Interviewer: What is the target?

Designer: A STAS/SEC14 domain-containing protein from Cytophagales, or possibly one domain of it. The binder is a helical miniprotein of 93 residues.

Interviewer: The target's sequence is MMYTVSDFVCVQHDWSIGLLRHRWNGVERFAGLSLFQSVHESLLDLAVNHEASSWLIELSAAPLNVEDQMWIEGTWLPALADTKVRRIAIVADDAYNLMVVEELLPISKRLVGRSVQFFADSHTALEWLTGSAAAANDLQQEWDEALETNPSLT

The starting binder is GEELDRLIEAFRKWQFGQYDDIEEAAREIGEDFTPENFEEVLEALVEIYLKYRAERKGKDDPNDPERREKVRKRLERFLKNFRKYLKRLARRR

A model of the two together, with the target as the first chain:
Amino acid sequence: MMYTVSDFVCVQHDWSIGLLRHRWNGVERFAGLSLFQSVHESLLDLAVNHEASSWLIELSAAPLNVEDQMWIEGTWLPALADTKVRRIAIVADDAYNLMVVEELLPISKRLVGRSVQFFADSHTALEWLTGSAAAANDLQQEWDEALETNPSLT
Amino acid sequence: GEELDRLIEAFRKWQFGQYDDIEEAAREIGEDFTPENFEEVLEALVEIYLKYRAERKGKDDPNDPERREKVRKRLERFLKNFRKYLKRLARRR
């Protein structure tokens, strides 16, 4: 089910299989504001309330700024460790954000007992998270169709 | 100087996503960002970031040594990662 489609973030979930998926598109135009933190707090609430077991995180070319990196390390990772999430798939086609996440995630004691894997594309990540090529195809088709009806998000 | 000020502003804009073409902006920054000015750029970014935190949050103490050191470490890593990023961009066509 597509939960949110906006300029800054796209969210899909399927609670019957414990899946939470989002893509961070964010380009912030206001100095001093970080929509990143408020959006990711809301996603953590969803993951807790629905006991998500899998989280697919897609990063666009928009750089993760230093404030957001410090927030990930100091707030998101500790909060994530208290969820039921056991598998995290990262898709990033931009080298900067990939390097940032590769540095932040592997050194966290908060991820002990969890699997974090990096993928070149979302379909492969969905297959790993769901265990089903058919489910991955259906989820990706729903995602692609939703984005086509909102062309400002491409 | 004026060249340093432009470089610092360009880094600030880049890390806040204020460029339409993030990769081209990074290449332009990389023309002026050198090993020789690394520490000078780092110290300038630390001061700007701490000022930004104080203005936005209103309650951060920019003179707290522990907070300043955490910010400095993260910004140093940012600059090192930015240089690695430039190397990867140079290998693409």

What does the site look like?

Designer: It spans a target loop carrying Pro63 and Asn65, a helix with Val66 and Met70, and another with Tyr96 and Met99. Acidic Glu67, Glu73, Asp94 and Glu103 lie among these largely nonpolar surfaces. No binder here has been made or assayed, so structures and outcomes alike are computed.

Interviewer: Each variant is compared with the reference, the best design so far, initially the starting binder. How does W14F/K57L/F78H fare?

Designer: It scores far below the reference, with no reliable binding pose. In the reference, binder Trp14 lies against target Pro63 and Tyr96, binder Phe78 against target Val66 and Tyr96, and binder Lys57 only grazes target Glu67. Both aromatic contacts change together, so no single replacement can be blamed.

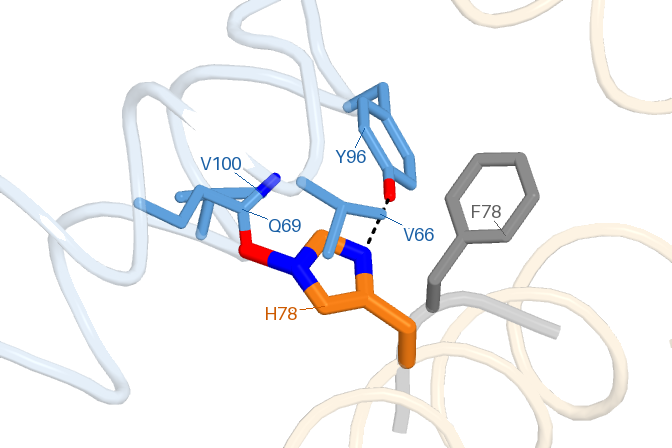
F78H near target Val66, Gln69 and Tyr96, with the old side chain gray, the new one orange and target residues blue. Only one of the repeated predictions is pictured each time, with dashes for its possible hydrogen bonds; a bond that most other predictions lack is treated as absent in the text.

Interviewer: And Q18N/I22E/R77F?

Designer: The modelled interaction gets much weaker. Binder Ile22 rests on target Pro63, and binder Arg77 forms a salt bridge with target Glu103, while the binder's loop residue Gln18 is peripheral. Putting charge on a nonpolar contact and removing a charge pair could each be costly.

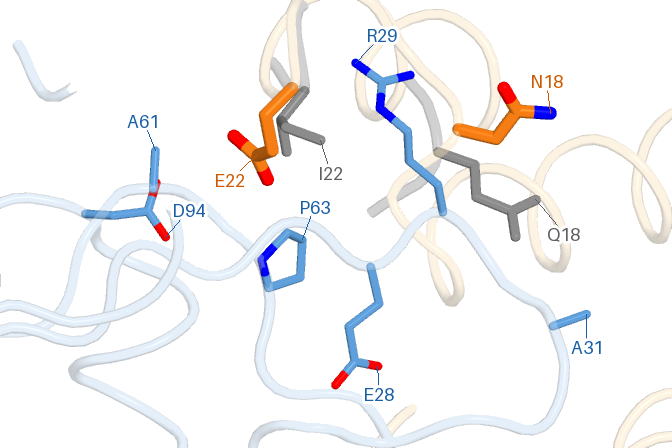
I22E and Q18N overlaid on the reference pose, near target Glu28, Pro63 and Asp94.

Interviewer: What about R12Q/E23P/N81D?

Designer: That is predicted to destabilize the complex severely. Binder Asn81 hydrogen-bonds to target Glu103, which aspartate would probably repel. Binder Glu23 sits unfavorably near target Asp94, but proline may distort its helix, and binder Arg12 has no lasting contact. These effects cannot be separated.

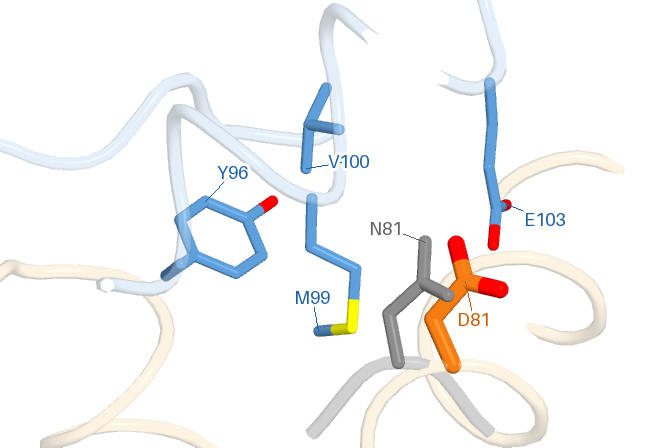
N81D beside target Tyr96, Met99 and Glu103.

Interviewer: What does Y49L do?

Designer: It comes out ahead in the prediction and becomes the reference. Tyr49, in the binder's third helix, covers target Val66, Glu67 and Met70, whereas leucine touches only Val66. Binder Arg56 also loses its hydrogen bond to the backbone of target Gly32, and binder Arg74 its contact with target Gln69. The contacts don't explain the gain, though a compact nonpolar side chain may fit the valine better.

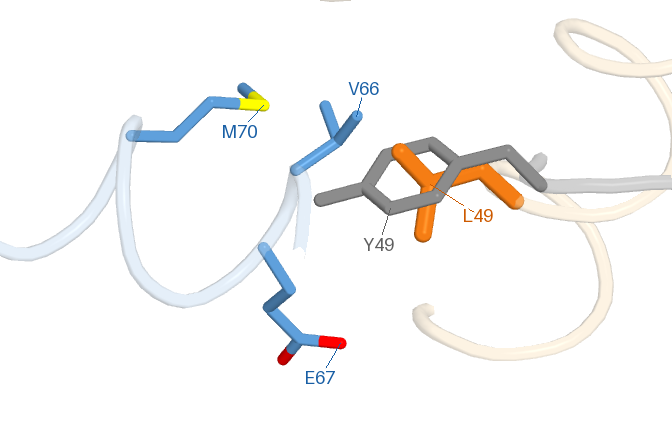
Y49L facing target Val66, Glu67 and Met70.

Interviewer: How about Q18Y/R74G/F78H?

Designer: By the model, it is far less likely to bind. Binder Arg74 lies across target Val66 and Met70 and pairs with target Glu73. Glycine can do neither and tends to loosen helices. That is a plausible cause, but the binder's Phe78 contact and its free Gln18 change too.

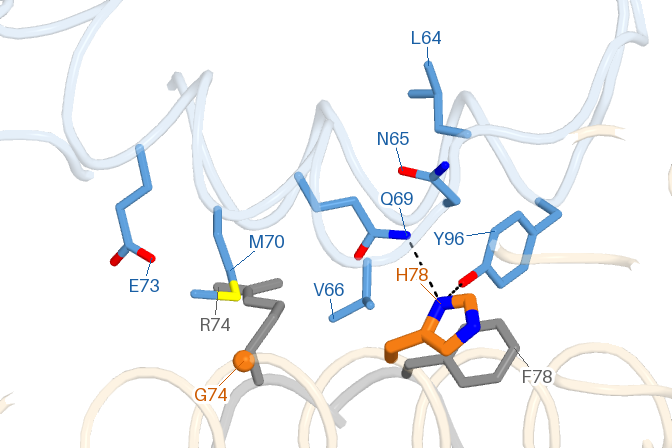
F78H and R74G near target Val66, Met70, Glu73 and Tyr96.

Interviewer: What happens with Y85N?

Designer: It falls far behind in the prediction and finds no convincing pose. Tyr85, in the binder's fourth helix, leans on target Ala95 and Tyr96 and hydrogen-bonds to target Asp94. Asparagine can form hydrogen bonds too, but presumably lacks the ring's reach and surface.

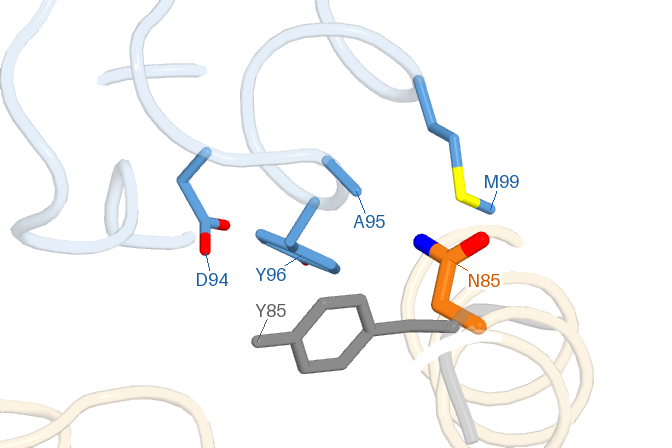
Y85N overlaid on the reference pose, by target Asp94, Ala95 and Tyr96.

Interviewer: And D32L?

Designer: It scores well below the reference. Asp32 is in a binder loop with no persistent target contact, so the interface offers no explanation. Perhaps the aspartate supports the binder's own fold.

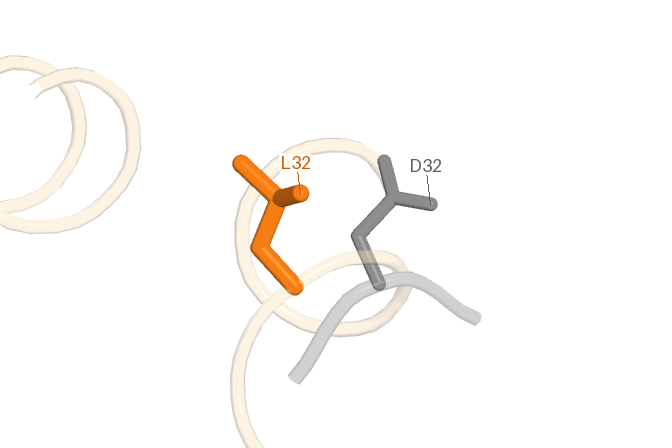
D32L, with no target residue near enough to be drawn.

Interviewer: What comes of Q15E?

Designer: The modelled interaction gets stronger, and Glu15 is carried forward with Leu49. Gln15, in the binder's first helix, rests against target Asn65 and Val66. Glutamate keeps that, and adds hydrogen bonds to the backbone of target Val66 and Glu67, plus one from its own backbone to Asn65. Binder Arg74 also regains target Gln69. Backbone NH groups at the start of a helix suit a carboxylate, which probably outweighs the like charge of nearby Glu67.

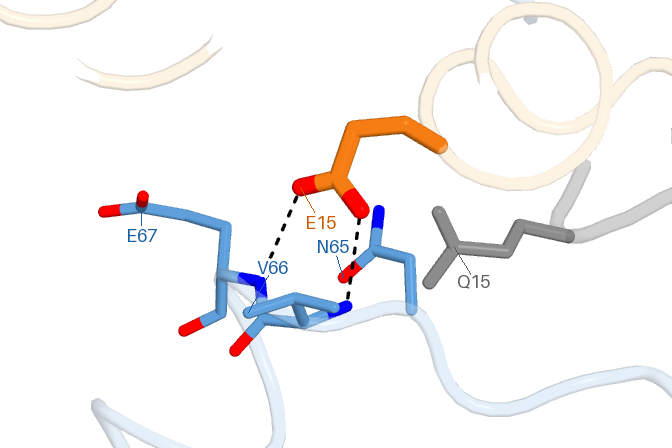
Q15E at target Asn65, Val66 and Glu67, with the old binder overlaid on the new pose.

Interviewer: What about E15F?

Designer: It is predicted to destabilize the complex greatly. Phenylalanine cannot accept the hydrogen bonds that binder Glu15 takes from the target backbone, and its ring may crowd that spot.

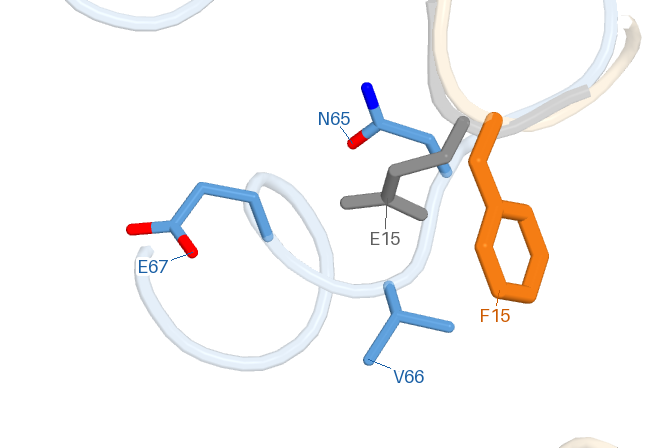
E15F overlaid on the reference pose, next to target Asn65, Val66 and Glu67.

Interviewer: How does Y85G do?

Designer: It scores far below the reference. Here binder Tyr85 spreads over target Asp94, Ala95, Tyr96 and Met99, while glycine merely brushes the last two. Binder Arg74 also slips off target Gln69. As with asparagine, the missing ring surface is the likely cost.

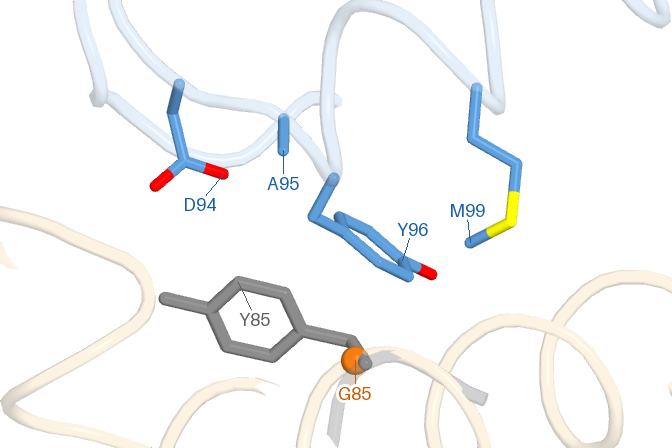
Y85G opposite target Asp94, Ala95, Tyr96 and Met99.

Interviewer: And L49E?

Designer: The model makes it much less likely to bind. Binder Leu49 meets target Val66, and glutamate would put a charge against that nonpolar side chain, close to acidic target Glu67. Unlike at binder position 15, there may be no backbone partner to compensate.

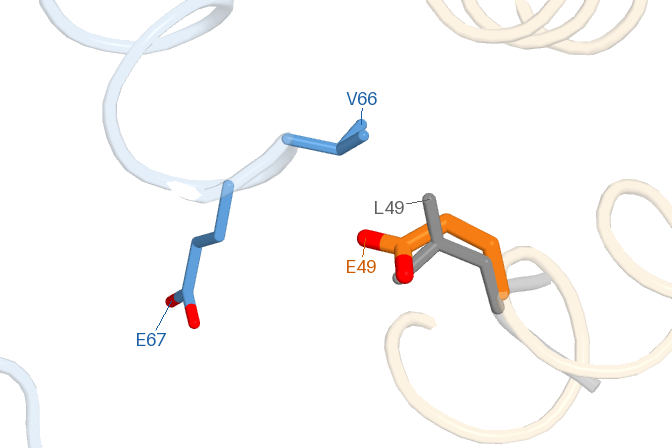
L49E beside target Val66 and Glu67.

Interviewer: What about L49R/R53Q/K70I?

Designer: The modelled interaction weakens sharply. Charge again replaces the binder leucine on target Val66, and binder Arg53 gives up the charge that pairs it with target Glu67. Binder Lys70 only skims target Met70. Either of the first two replacements could be responsible, though none is isolated.

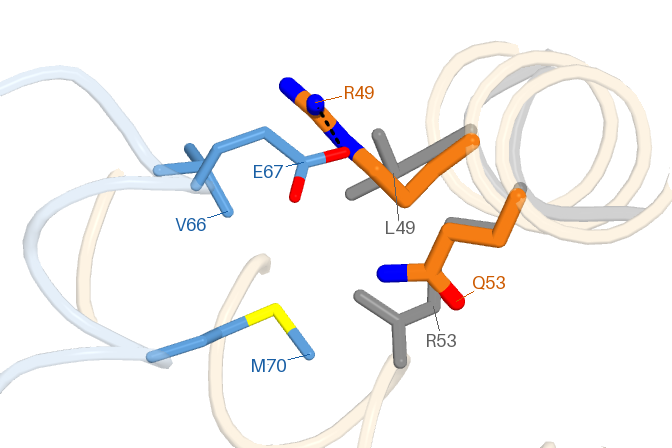
L49R and R53Q near target Val66, Glu67 and Met70.

Interviewer: How does K57L/L75I/F78H fare?

Designer: It is predicted to stabilize the complex, and all three replacements join the reference. Binder His78 keeps phenylalanine's contact with target Val66 and gains hydrogen bonds to target Gln69 and Tyr96, with another from its backbone to Tyr96. Binder Ile75 touches Val66 as leucine does. Binder Leu57 makes no stable contact, giving up the salt bridge that Lys57 has with target Glu67 in the preceding reference. A polar ring plausibly suits this partly polar spot, but the credit belongs to the set.

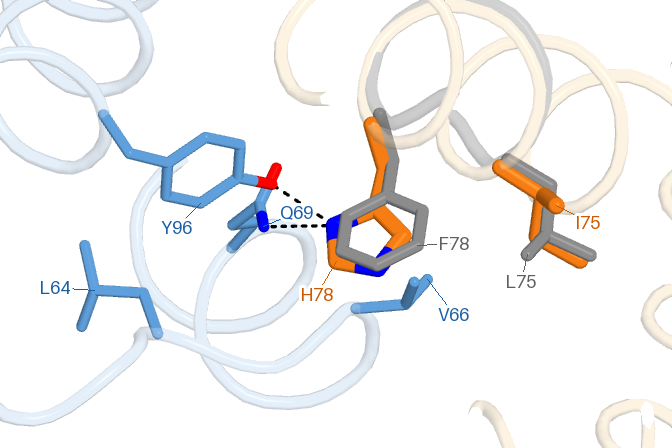
F78H and L75I by target Val66, Gln69 and Tyr96.

Interviewer: How does that square with the earlier variants containing F78H?

Designer: They also alter binder Trp14 or Arg74, which casts suspicion on W14F and R74G. The surrounding sequence differs too, so that remains an inference.

Interviewer: What does D20V do?

Designer: It comes out far behind in the prediction. The binder's loop residue Asp20 makes only glancing contact with target Ala62 and Pro63, too little to explain this. Branched valine may disfavor the loop's shape.

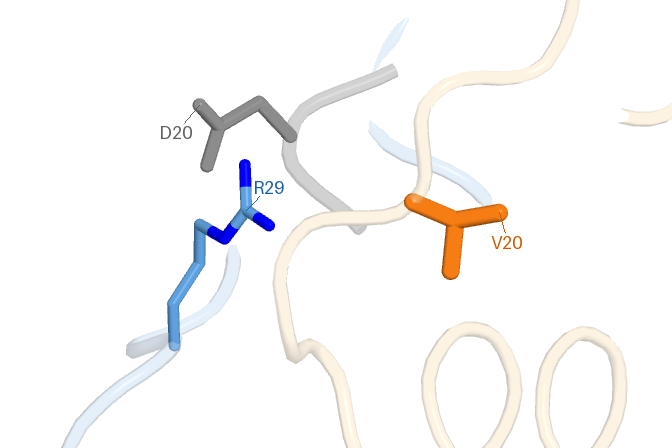
D20V overlaid on the reference pose, near target Arg29.

Interviewer: And F16Q/Y19W/E24D?

Designer: That scores far below the reference. Binder Phe16 just reaches target Glu28, binder Tyr19 grazes target Val27 and Pro63, and binder Glu24 has no regular partner. Such light contacts leave the result unexplained.

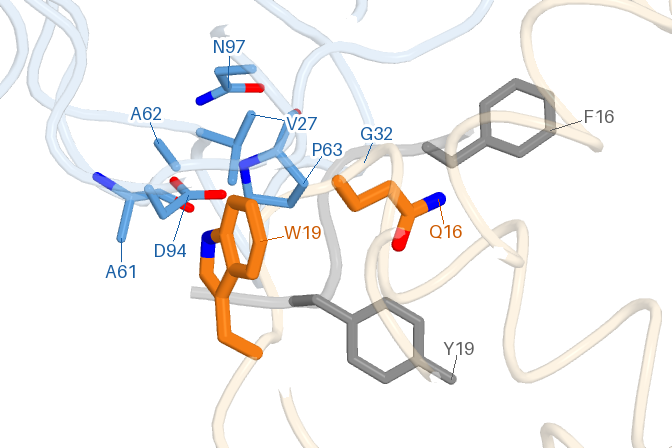
Y19W and F16Q overlaid on the reference pose, near target Val27, Ala62 and Pro63.

Interviewer: What about Y85W?

Designer: The modelled interaction is much weaker, without a dependable pose. Binder Tyr85 sits on target Ala95 and Tyr96, where tryptophan may be too bulky. Smaller and larger side chains both fare badly, suggesting a close fit for tyrosine.

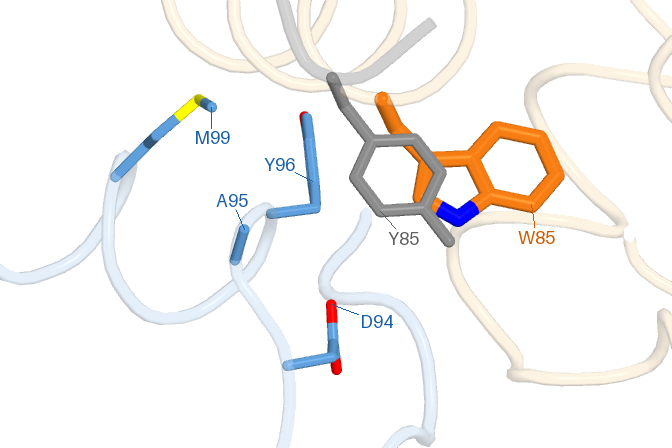
Y85W overlaid on the reference pose, against target Ala95, Tyr96 and Met99.

Interviewer: What does L49E do in this reference?

Designer: It is again far less likely to bind, by the model. Binder Leu49 still rests on target Val66, so the same mismatch between charge and nonpolar surface probably applies.

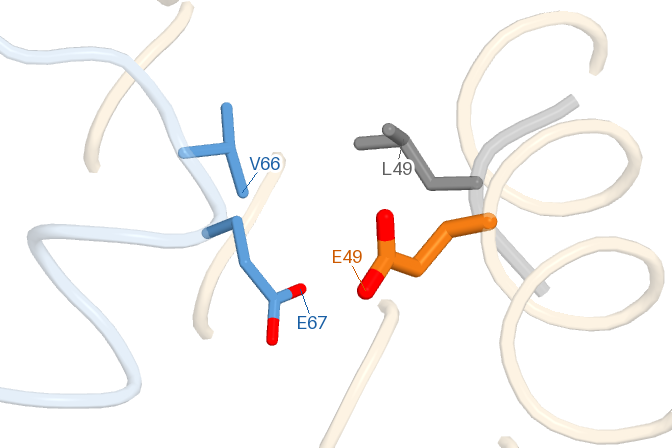
L49E overlaid on the reference pose, at target Val66 and Glu67.

Interviewer: And E15R?

Designer: It is predicted to destabilize the complex heavily. Arginine might seem a good partner for target Glu67, but binder Glu15 bonds to the backbone there and at Val66. Arginine is longer and donates hydrogen bonds where an acceptor appears to be needed.

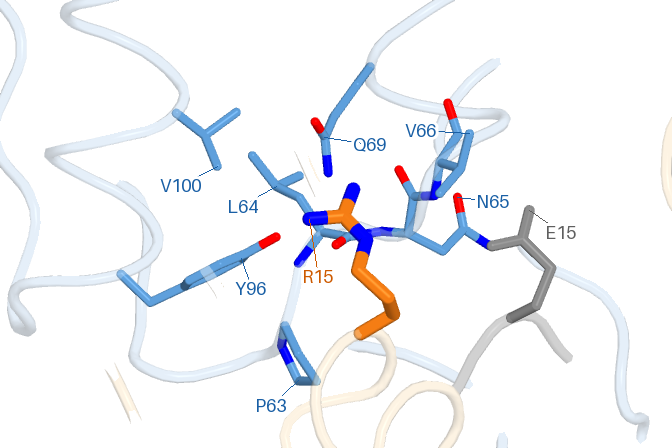
E15R overlaid on the reference pose, near target Asn65, Val66 and Tyr96.

Interviewer: Which design is best overall?

Designer: The one carrying Q15E/Y49L/K57L/L75I/F78H, which scores far above the starting binder and has a confidently predicted interface.

Its sequence is GEELDRLIEAFRKWEFGQYDDIEEAAREIGEDFTPENFEEVLEALVEILLKYRAERLGKDDPNDPERREKVRKRIERHLKNFRKYLKRLARRR

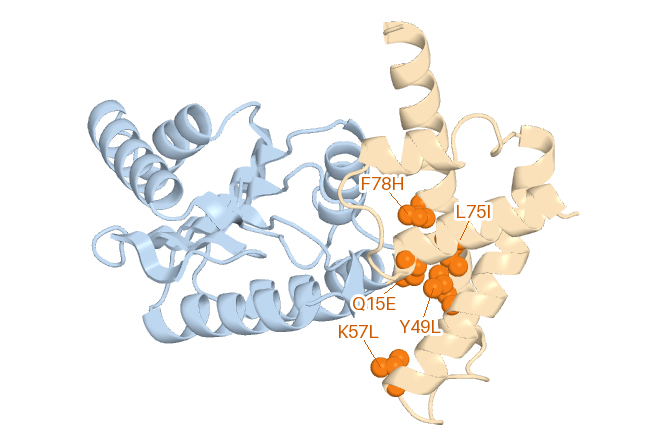
The final complex, with the target pale blue, the binder pale orange and side chains that differ from the start as orange spheres.

Interviewer: So what does this target want from a binder?

Designer: The predictions favor covering target Val66 and Tyr96 while satisfying the polar groups around them. The clearest preferences in the binder are glutamate at 15 for the target backbone, compact nonpolar leucine at 49 for target Val66, and tyrosine at 85 for target Ala95 and Tyr96.

Other favored features are supported only in combination. Binder Trp14 and Ile22 cover target Pro63 and Tyr96, binder Ile75 meets target Val66, and binder His78 hydrogen-bonds to target Gln69 and Tyr96. Binder arginines 53, 74 and 77 pair with the target's Glu67, Glu73 and Glu103, and binder Asn81 adds a neutral hydrogen bond to Glu103.

In the binder, the predictions argue against charge at 49, phenylalanine or arginine at 15, a much smaller or larger side chain at 85, and nonpolar replacements for the loop aspartates 20 and 32, even though those make little or no contact with the target.